User: One lysine on the target, an XRE family transcriptional regulator from Actinomycetes, sits among acidic side chains of my antibody Fv. How does the interface look around it?

Target: MTEKVFLTSDLARAARAFTKVSAATIAKKAGVTREQVKEFERGRGNLSDDEKSRVRASLEFYGALFIPEDDLAGYGVRRRYTREKLMRLNDWEDEGGYS

Starting Fv: VH: QVQLVQSGAEVKKPGASVKVSCKASGYTFTFDAIEWVRQAPRQGLEWMGEIFQSDYLTRLNQKFKDRVTMTRDTSTSTVYMELSSLRSEDTAVYYCARDTPFIPMDYWGQGTLVTVSS VL: DIVMTQTPLSLSVTPGQPASISCRSSQSLLQEDKTDDLYWYLHKPGQPPQLLIYEASNRFSGVPDRFSGSGSGTDFTLKISRVEAEDVGVYYCMQGLQHPYTFGGGTKVEIK

Modelled complex:
Amino acid sequence: MTEKVFLTSDLARAARAFTKVSAATIAKKAGVTREQVKEFERGRGNLSDDEKSRVRASLEFYGALFIPEDDLAGYGVRRRYTREKLMRLNDWEDEGGYS
Amino acid sequence: QVQLVQSGAEVKKPGASVKVSCKASGYTFTFDAIEWVRQAPRQGLEWMGEIFQSDYLTRLNQKFKDRVTMTRDTSTSTVYMELSSLRSEDTAVYYCARDTPFIPMDYWGQGTLVTVSS
Amino acid sequence: DIVMTQTPLSLSVTPGQPASISCRSSQSLLQEDKTDDLYWYLHKPGQPPQLLIYEASNRFSGVPDRFSGSGSGTDFTLKISRVEAEDVGVYYCMQGLQHPYTFGGGTKVEIK
């Protein structure tokens, strides 16, 4: 059984908006180009399954938390870090303390 | 508190491989990246690459990409860096470092000396 | 690759006196949000490297206020207002703007 990564254009746009980082920043960590990220977010570009996995992981690295579809609601994304924790940028406690 | 603890020193012959481990504790390892940096004797620091989430989510310095494999075991909060086809120029201290979205390489492991000699 | 050049290669400092370390990059490290992607690390003997300054001028948690970073673009400076014995080690600048991440050659600080 092959498990495909789930990332749609609208989900990527929403997730990056929550991270507040540029498409260039996402692309750097994902190992794709800035233009690939921007075109994908606009619904015009193609990303391979591998590239989608890397973009999704980059978005997660920068603070997106993806929520799968269930019986009650469709797929979504939320911020991993609360507003209070984001204001404590220099705190080196574990991520549980950051989130 | 955040700690990165690396495996012990190794002595290898040219052509062999070495696998260095880096165990993280004191934080939730799920989304952060681990960077690998080495320092040859009397040389500067050299970035080798990074891994986050899984084996295929890596970014490698092109200098090493054919010889470096990085893997991750989230159940033990451990990352591995394997360098193959060792040469004497690979003698160095190898460091792992935590990379967070806000601050890169904020905490480093103690280093692992790898000596390659014939 | 972005080349990072540090000067001096070493410093011998009388305890209590200031020290200054220069770092220059081959390209601007200024990001779109107007922060510089420049970091300072200290590698003390027998210890792992430790972060001192992030984004050119911000002290990392627990770093004494005698350490300060300044500069922007291509020219950066780390200053120690009063060098103490515990400050001995090798200082490195690093750029985080693009892969591969690259470091300066290091500046060894010793007490004379």

Expert: That is Lys29, salt-bridged to VH Glu35, Glu50 and Asp99. Nearby, target Phe61 lies against VH Ala33, Asp99 and Pro101. All structures and binding outcomes here are computed predictions, not experimental measurements. Numbering is sequential along each chain; antibody residues are marked VH or VL, and the rest are the target's.

User: What does VH E50L+D99L+I103F do?

Expert: VH Glu50 and Asp99 pair with Lys29, while VH Ile103 has no stable contact. Predicted affinity falls, and no reliable pose emerges. Leucines cannot balance the lysine's charge, a likely cause.

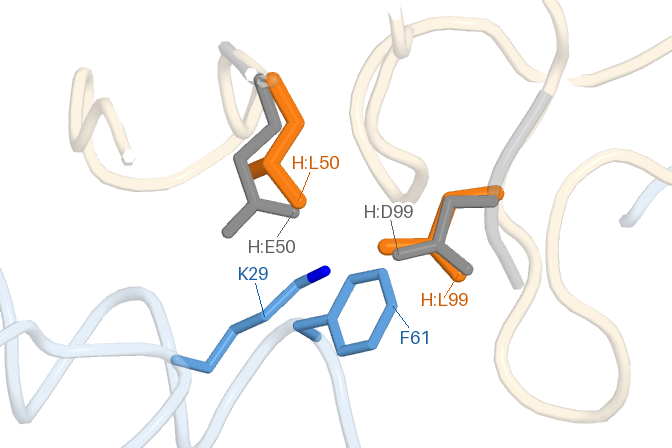
VH E50L+D99L is overlaid on the parent's pose near Lys29 and Phe61, with old side chains gray, new ones orange and target residues blue. Throughout, dashed lines are the polar contacts of just the one model drawn; the text follows the consensus of the predictions, so the two can differ.

User: And VH P101L+Y107K with VL Y101F?

Expert: VH Pro101 rests on Phe61 and Tyr62, VL Tyr101 grazes Lys29, and VH Tyr107 has no regular partner. Computed binding goes down. The pose is uncertain, but losing proline may unsettle the loop covering those rings.

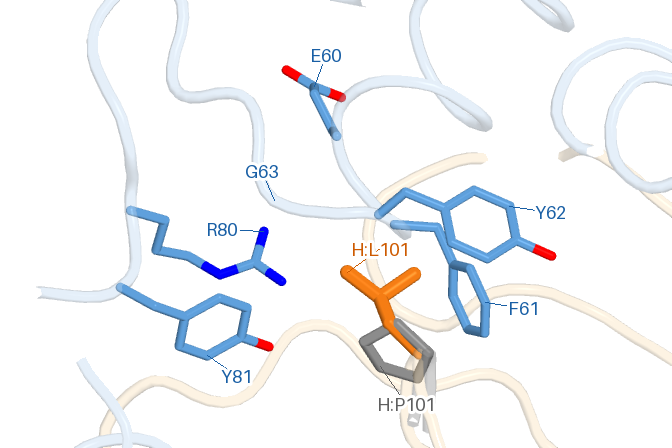
VH P101L is overlaid on the parent's pose near Phe61 and Tyr62.

User: What about VH T100S with VL Q31F?

Expert: VH Thr100 brushes Phe61, and VL Gln31 makes no lasting contact. Predicted affinity rises sharply, making this candidate the parent. In a shifted pose, VL Phe31 covers Ala24, Thr25 and Lys28, and VH Arg59 hydrogen-bonds to the Lys29 backbone. VH Ser100 still only brushes Phe61, so the ring's burial of helix surface is the likelier cause, though neither mutation is tested alone.

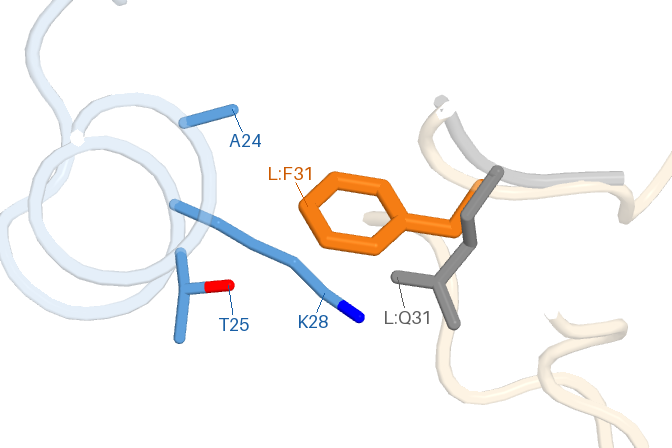
VL Q31F appears by Ala24, Thr25 and Lys28, with the old binder overlaid on the new pose.

User: How does VH L57G with VL E32R fare?

Expert: VH Leu57 lies against Ser53 and Arg54, and VL Glu32 against Ala24. Predicted affinity is much lower, with no dependable pose. Glycine gives up packing, and arginine may be repelled by nearby Arg34.

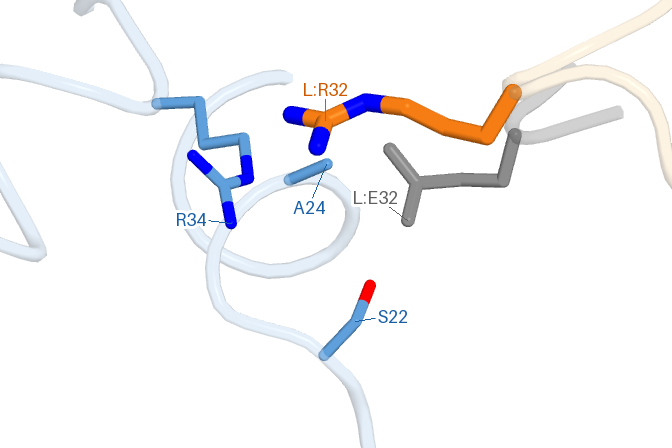
VL E32R is overlaid on the parent's pose near Ser22, Ala24 and Arg34.

User: And VH D32V+S54V?

Expert: VH Asp32 skims Phe61, while VH Ser54 has no consistent contact. Computed binding goes far down. VH Val32 still skims Phe61, and VH Val54 meets Glu60, perhaps shielding its charge from water without offering a hydrogen bond.

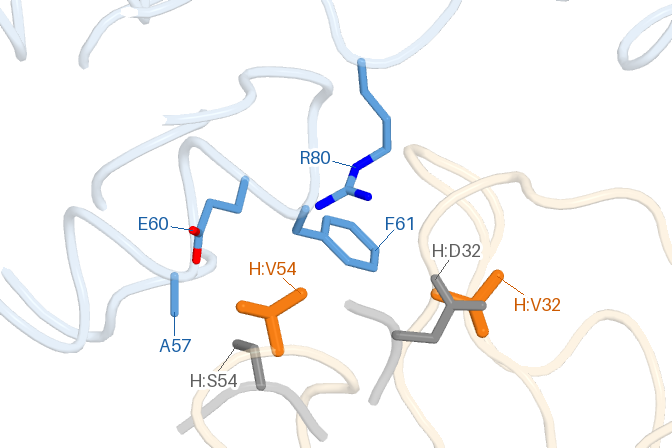
VH D32V+S54V is shown with Glu60 and Phe61.

User: What about VH D32F+D55S?

Expert: VH Asp32 has only that light touch, and VH Asp55 nothing steady. Predicted affinity is higher, and this becomes the parent. VH Phe32 grazes Phe61 and target Gly96, and VH Ser55 grazes Ala57. A shift brings VH Phe31 onto Tyr81, and VH Pro101 and Phe102 onto Tyr98. That packing may help, as may less negative charge near Glu60.

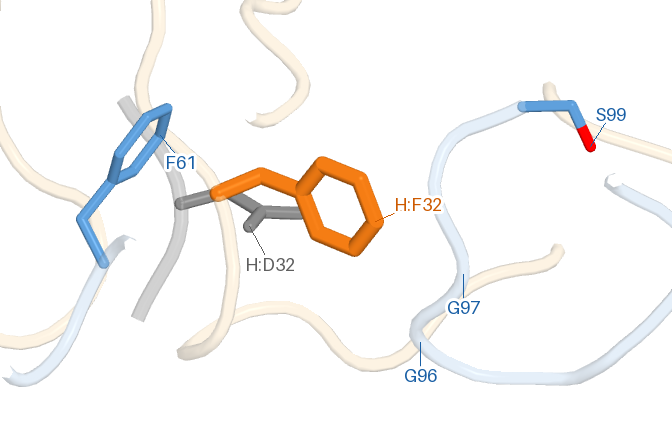
VH D32F is shown with target Phe61 and Gly96.

User: What happens with VH F31E+L57V+S100T?

Expert: VH Phe31 contacts Arg80 and Tyr81, VH Leu57 contacts Ser53 and Arg54, and VH Ser100 brushes Phe61. Predicted affinity is about level, so the parent stays. VH Glu31 keeps both partners and hydrogen-bonds to Tyr81, while VH Val57 adds Ala57. Packing lost by VH Pro101 and Phe102 may offset these gains.

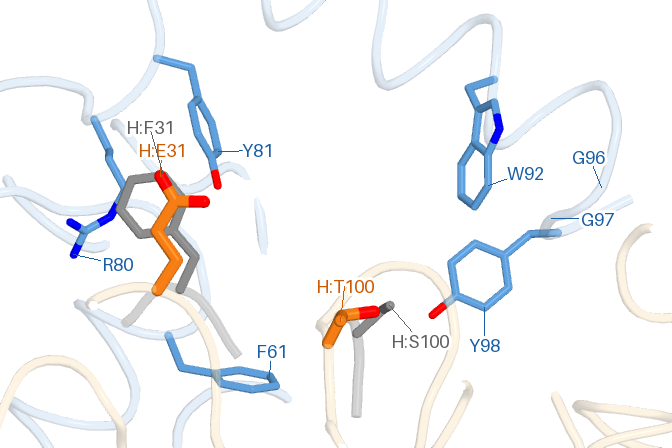
VH F31E+S100T is shown with Phe61, Arg80 and Tyr81.

User: And VH A33G+L57M+R98E?

Expert: VH Ala33 sits on Phe61, VH Leu57 on Ser53 and Arg54, and VH Arg98 has no stable target partner. Predicted affinity falls steeply. VH Gly33 hardly reaches Phe61, and VH Met57 trades Ser53 for Ala57. Uncovering the ring may be costly, or the charge reversal may disturb CDR-H3.

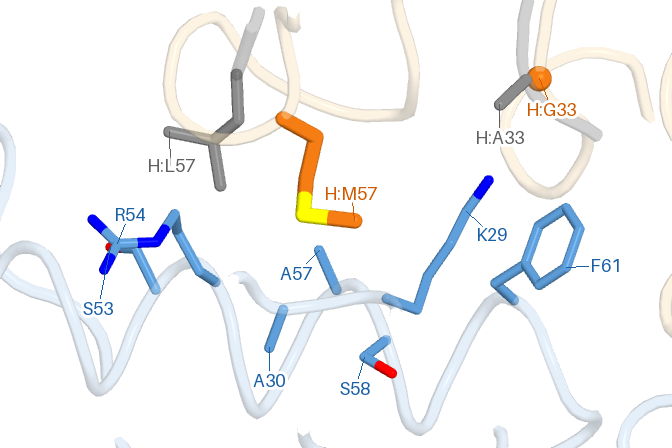
VH A33G+L57M is shown with Arg54, Ala57 and Phe61.

User: What about VH A33F with VL H99F?

Expert: VH Ala33 contacts Phe61, and VL His99 has no lasting contact. Computed binding is essentially unchanged, and the parent is kept. VH Phe33 spans Lys29 and Phe61, and VL Phe99 grazes Lys28 and Lys29. However, VH Arg59 swaps its hydrogen bonds to those lysines' backbones for one to Ala30, possibly cancelling the gain.

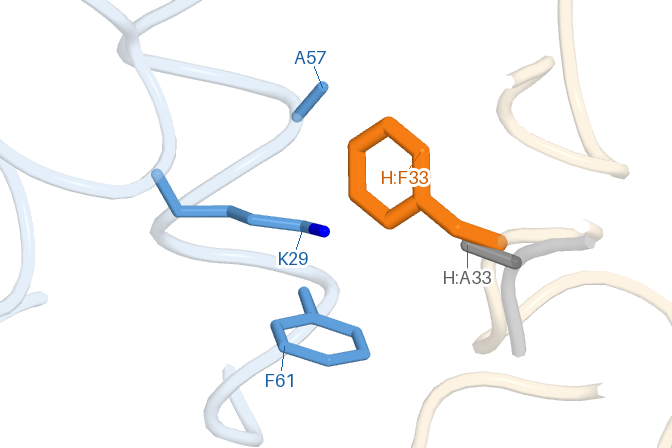
VH A33F is shown with Lys29, Ala57 and Phe61.

User: How about VH F32Y+P101G+F102P?

Expert: VH Phe32 touches lightly, whereas VH Pro101 and Phe102 together cover Val21, Phe61, Tyr62 and Tyr98. Predicted affinity is lower. VH Tyr32 reaches Arg83, but VH Gly101 keeps only faint contacts and VH Pro102 none that last. Lost hydrophobic packing probably outweighs the additions.

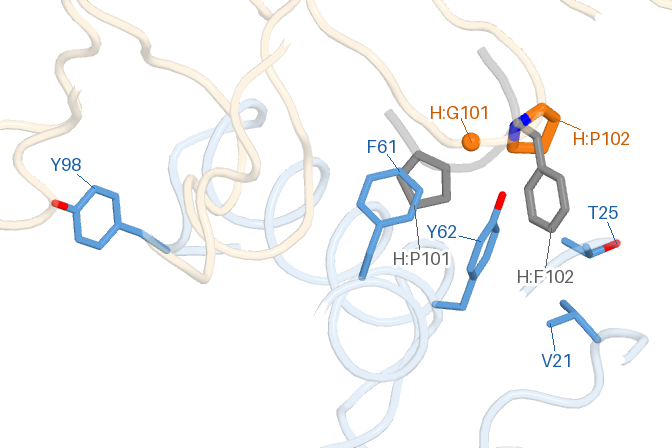
VH P101G+F102P is shown with Val21, Phe61 and Tyr62.

User: And VH F52E+R98N?

Expert: VH Phe52 nestles among Lys29, Ala57, Ser58 and Phe61; VH Arg98 has no steady target contact. Computed binding goes down sharply, leaving no trustworthy pose. A carboxylate probably suits this largely nonpolar spot poorly, though losing VH Arg98 could also matter.

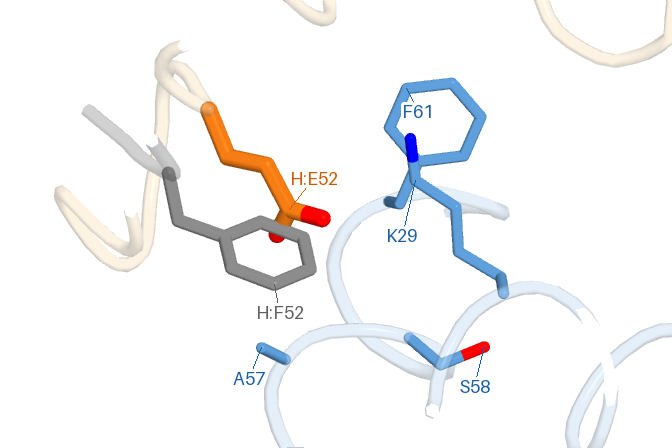
VH F52E is shown with Lys29, Ala57, Ser58 and Phe61.

User: What does VH F102L with VL E32Y do?

Expert: VH Phe102 lies on Val21, Tyr62 and Tyr98, while VL Glu32 touches Ala24 and hydrogen-bonds to Ser22. There is a large fall in predicted affinity. VL Tyr32 bonds to Arg34 instead, and VH Leu102 loses steady contact, suggesting that its patch needs a broad ring.

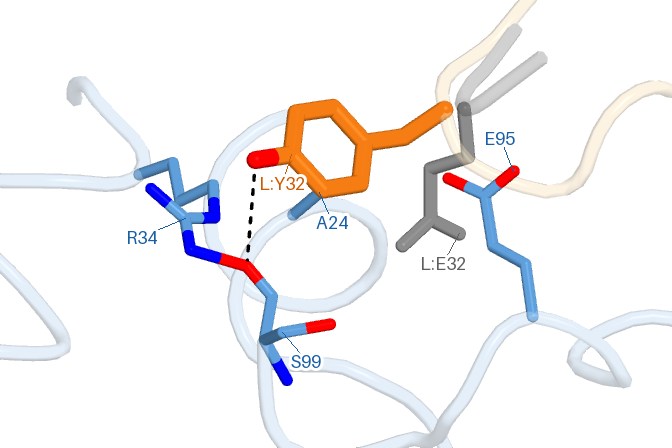
VL E32Y appears by Ala24 and Arg34, with the old binder overlaid on the new pose.

User: And VH E50K+S100Y?

Expert: VH Glu50 pairs with Lys29, and VH Ser100 brushes Phe61. Predicted affinity is far lower. The antibody takes a different pose, with VH Tyr100 on Phe61 and VH Lys50 disengaged. Replacing a salt bridge with like charges is the likely problem.

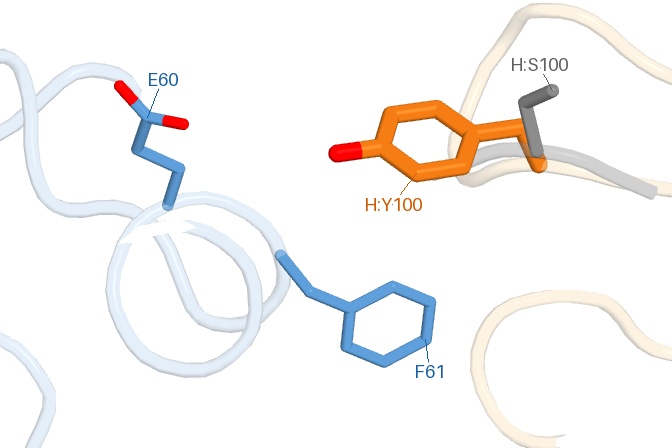
VH S100Y appears by Glu60 and Phe61, with the old binder overlaid on the new pose.

User: What about VH Y56R+D99L?

Expert: VH Tyr56 has no regular partner; VH Asp99 pairs with Lys29 and touches Phe61. Computed binding goes down heavily. No pose is reliable, but removing one of the lysine's acids is again a plausible cause.

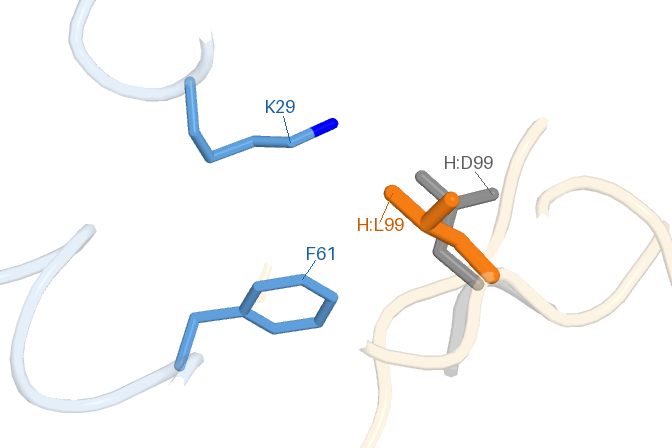
VH D99L is shown with Lys29 and Phe61.

User: How does VH T28D+S100T fare?

Expert: VH Thr28 lacks stable contact, and VH Ser100 skims Phe61. Predicted affinity falls. VH Asp28 gains a salt bridge to Lys85, and VH Thr100 still skims Phe61, but the shifted pose parts VH Asp99 from Phe61 and VH Pro101 from Tyr98. A bridge at the rim may not repay that packing.

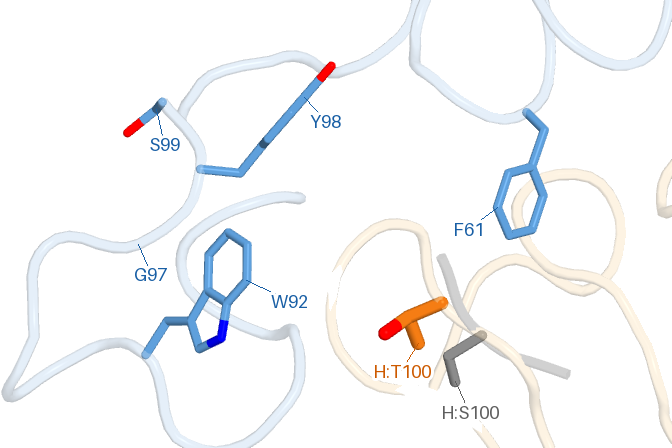
VH S100T is shown with Phe61, Trp92 and Tyr98.

User: And VH A33F+Y56D+L57V?

Expert: VH Ala33 meets Phe61, VH Leu57 meets Ser53 and Arg54, and VH Tyr56 meets nothing consistently. Computed binding goes up, so this candidate becomes the parent. VH Phe33 adds Lys29, VH Val57 adds Ala57, and VH Asp56 has no steady contact. Fuller packing may help, yet VH A33F and L57V each appear in earlier candidates with no net gain, so no single mutation earns the credit.

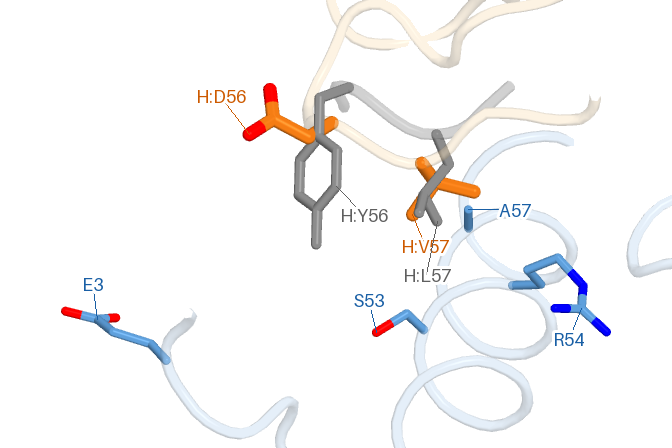
VH Y56D+L57V is shown with Ser53, Arg54 and Ala57.

User: What about VH D99T with VL D37A?

Expert: VH Asp99 forms a salt bridge with Lys29, and VL Asp37 with Lys28. Predicted affinity falls greatly. VH Thr99 retains Phe61 and VL Ala37 grazes Lys28, but both bridges vanish, which probably explains the loss.

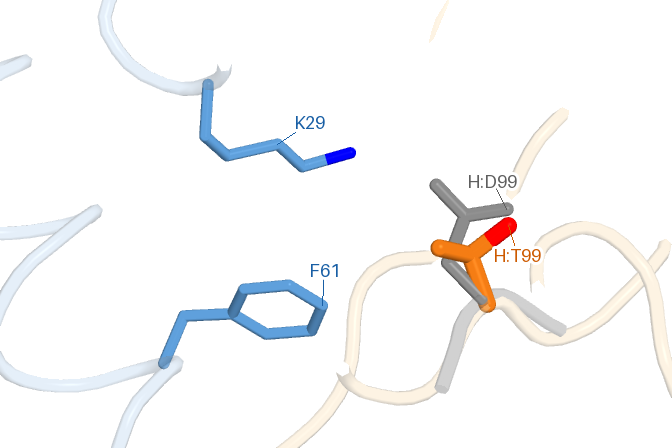
VH D99T appears by Lys29 and Phe61, with the old binder overlaid on the new pose.

User: Which design comes out best overall?

Expert: The one carrying VH D32F+A33F+D55S+Y56D+L57V+T100S and VL Q31F, whose predicted affinity is far higher than the starting design's.

Its sequence: VH: QVQLVQSGAEVKKPGASVKVSCKASGYTFTFFFIEWVRQAPRQGLEWMGEIFQSSDVTRLNQKFKDRVTMTRDTSTSTVYMELSSLRSEDTAVYYCARDSPFIPMDYWGQGTLVTVSS VL: DIVMTQTPLSLSVTPGQPASISCRSSQSLLFEDKTDDLYWYLHKPGQPPQLLIYEASNRFSGVPDRFSGSGSGTDFTLKISRVEAEDVGVYYCMQGLQHPYTFGGGTKVEIK

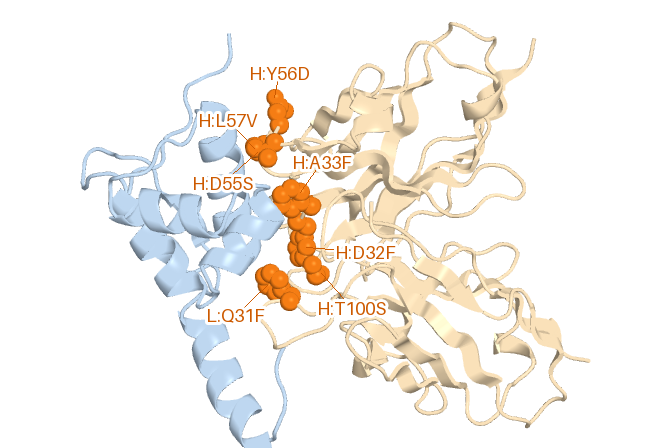
The final complex shows the target in pale blue, the binder in pale orange and side chains changed from the start as orange spheres.

User: So what does this target want from a binder?

Expert: The predictions favor acids around its paired lysines: VH Glu35, Glu50 and Asp99 for Lys29, and VL Asp37 for Lys28. VH Arg59 and the VL Gly96 backbone add hydrogen bonds.

Around that charged center, they favor rings and nonpolar packing. VH Phe33, Phe52 and Pro101 surround Phe61; VH Phe102 covers Val21, Thr25 and Tyr62; VL Phe31 lies along Ala24, Thr25 and Lys28; and VH Val57 meets Ser53, Arg54 and Ala57.

Because the mutations come in groups, individual roles remain inferences. Still, the predictions argue against neutralizing or reversing those acids, putting glycine at packing positions, replacing the rings of VH Phe52 or Phe102, and trading central packing for polar contacts at the rim.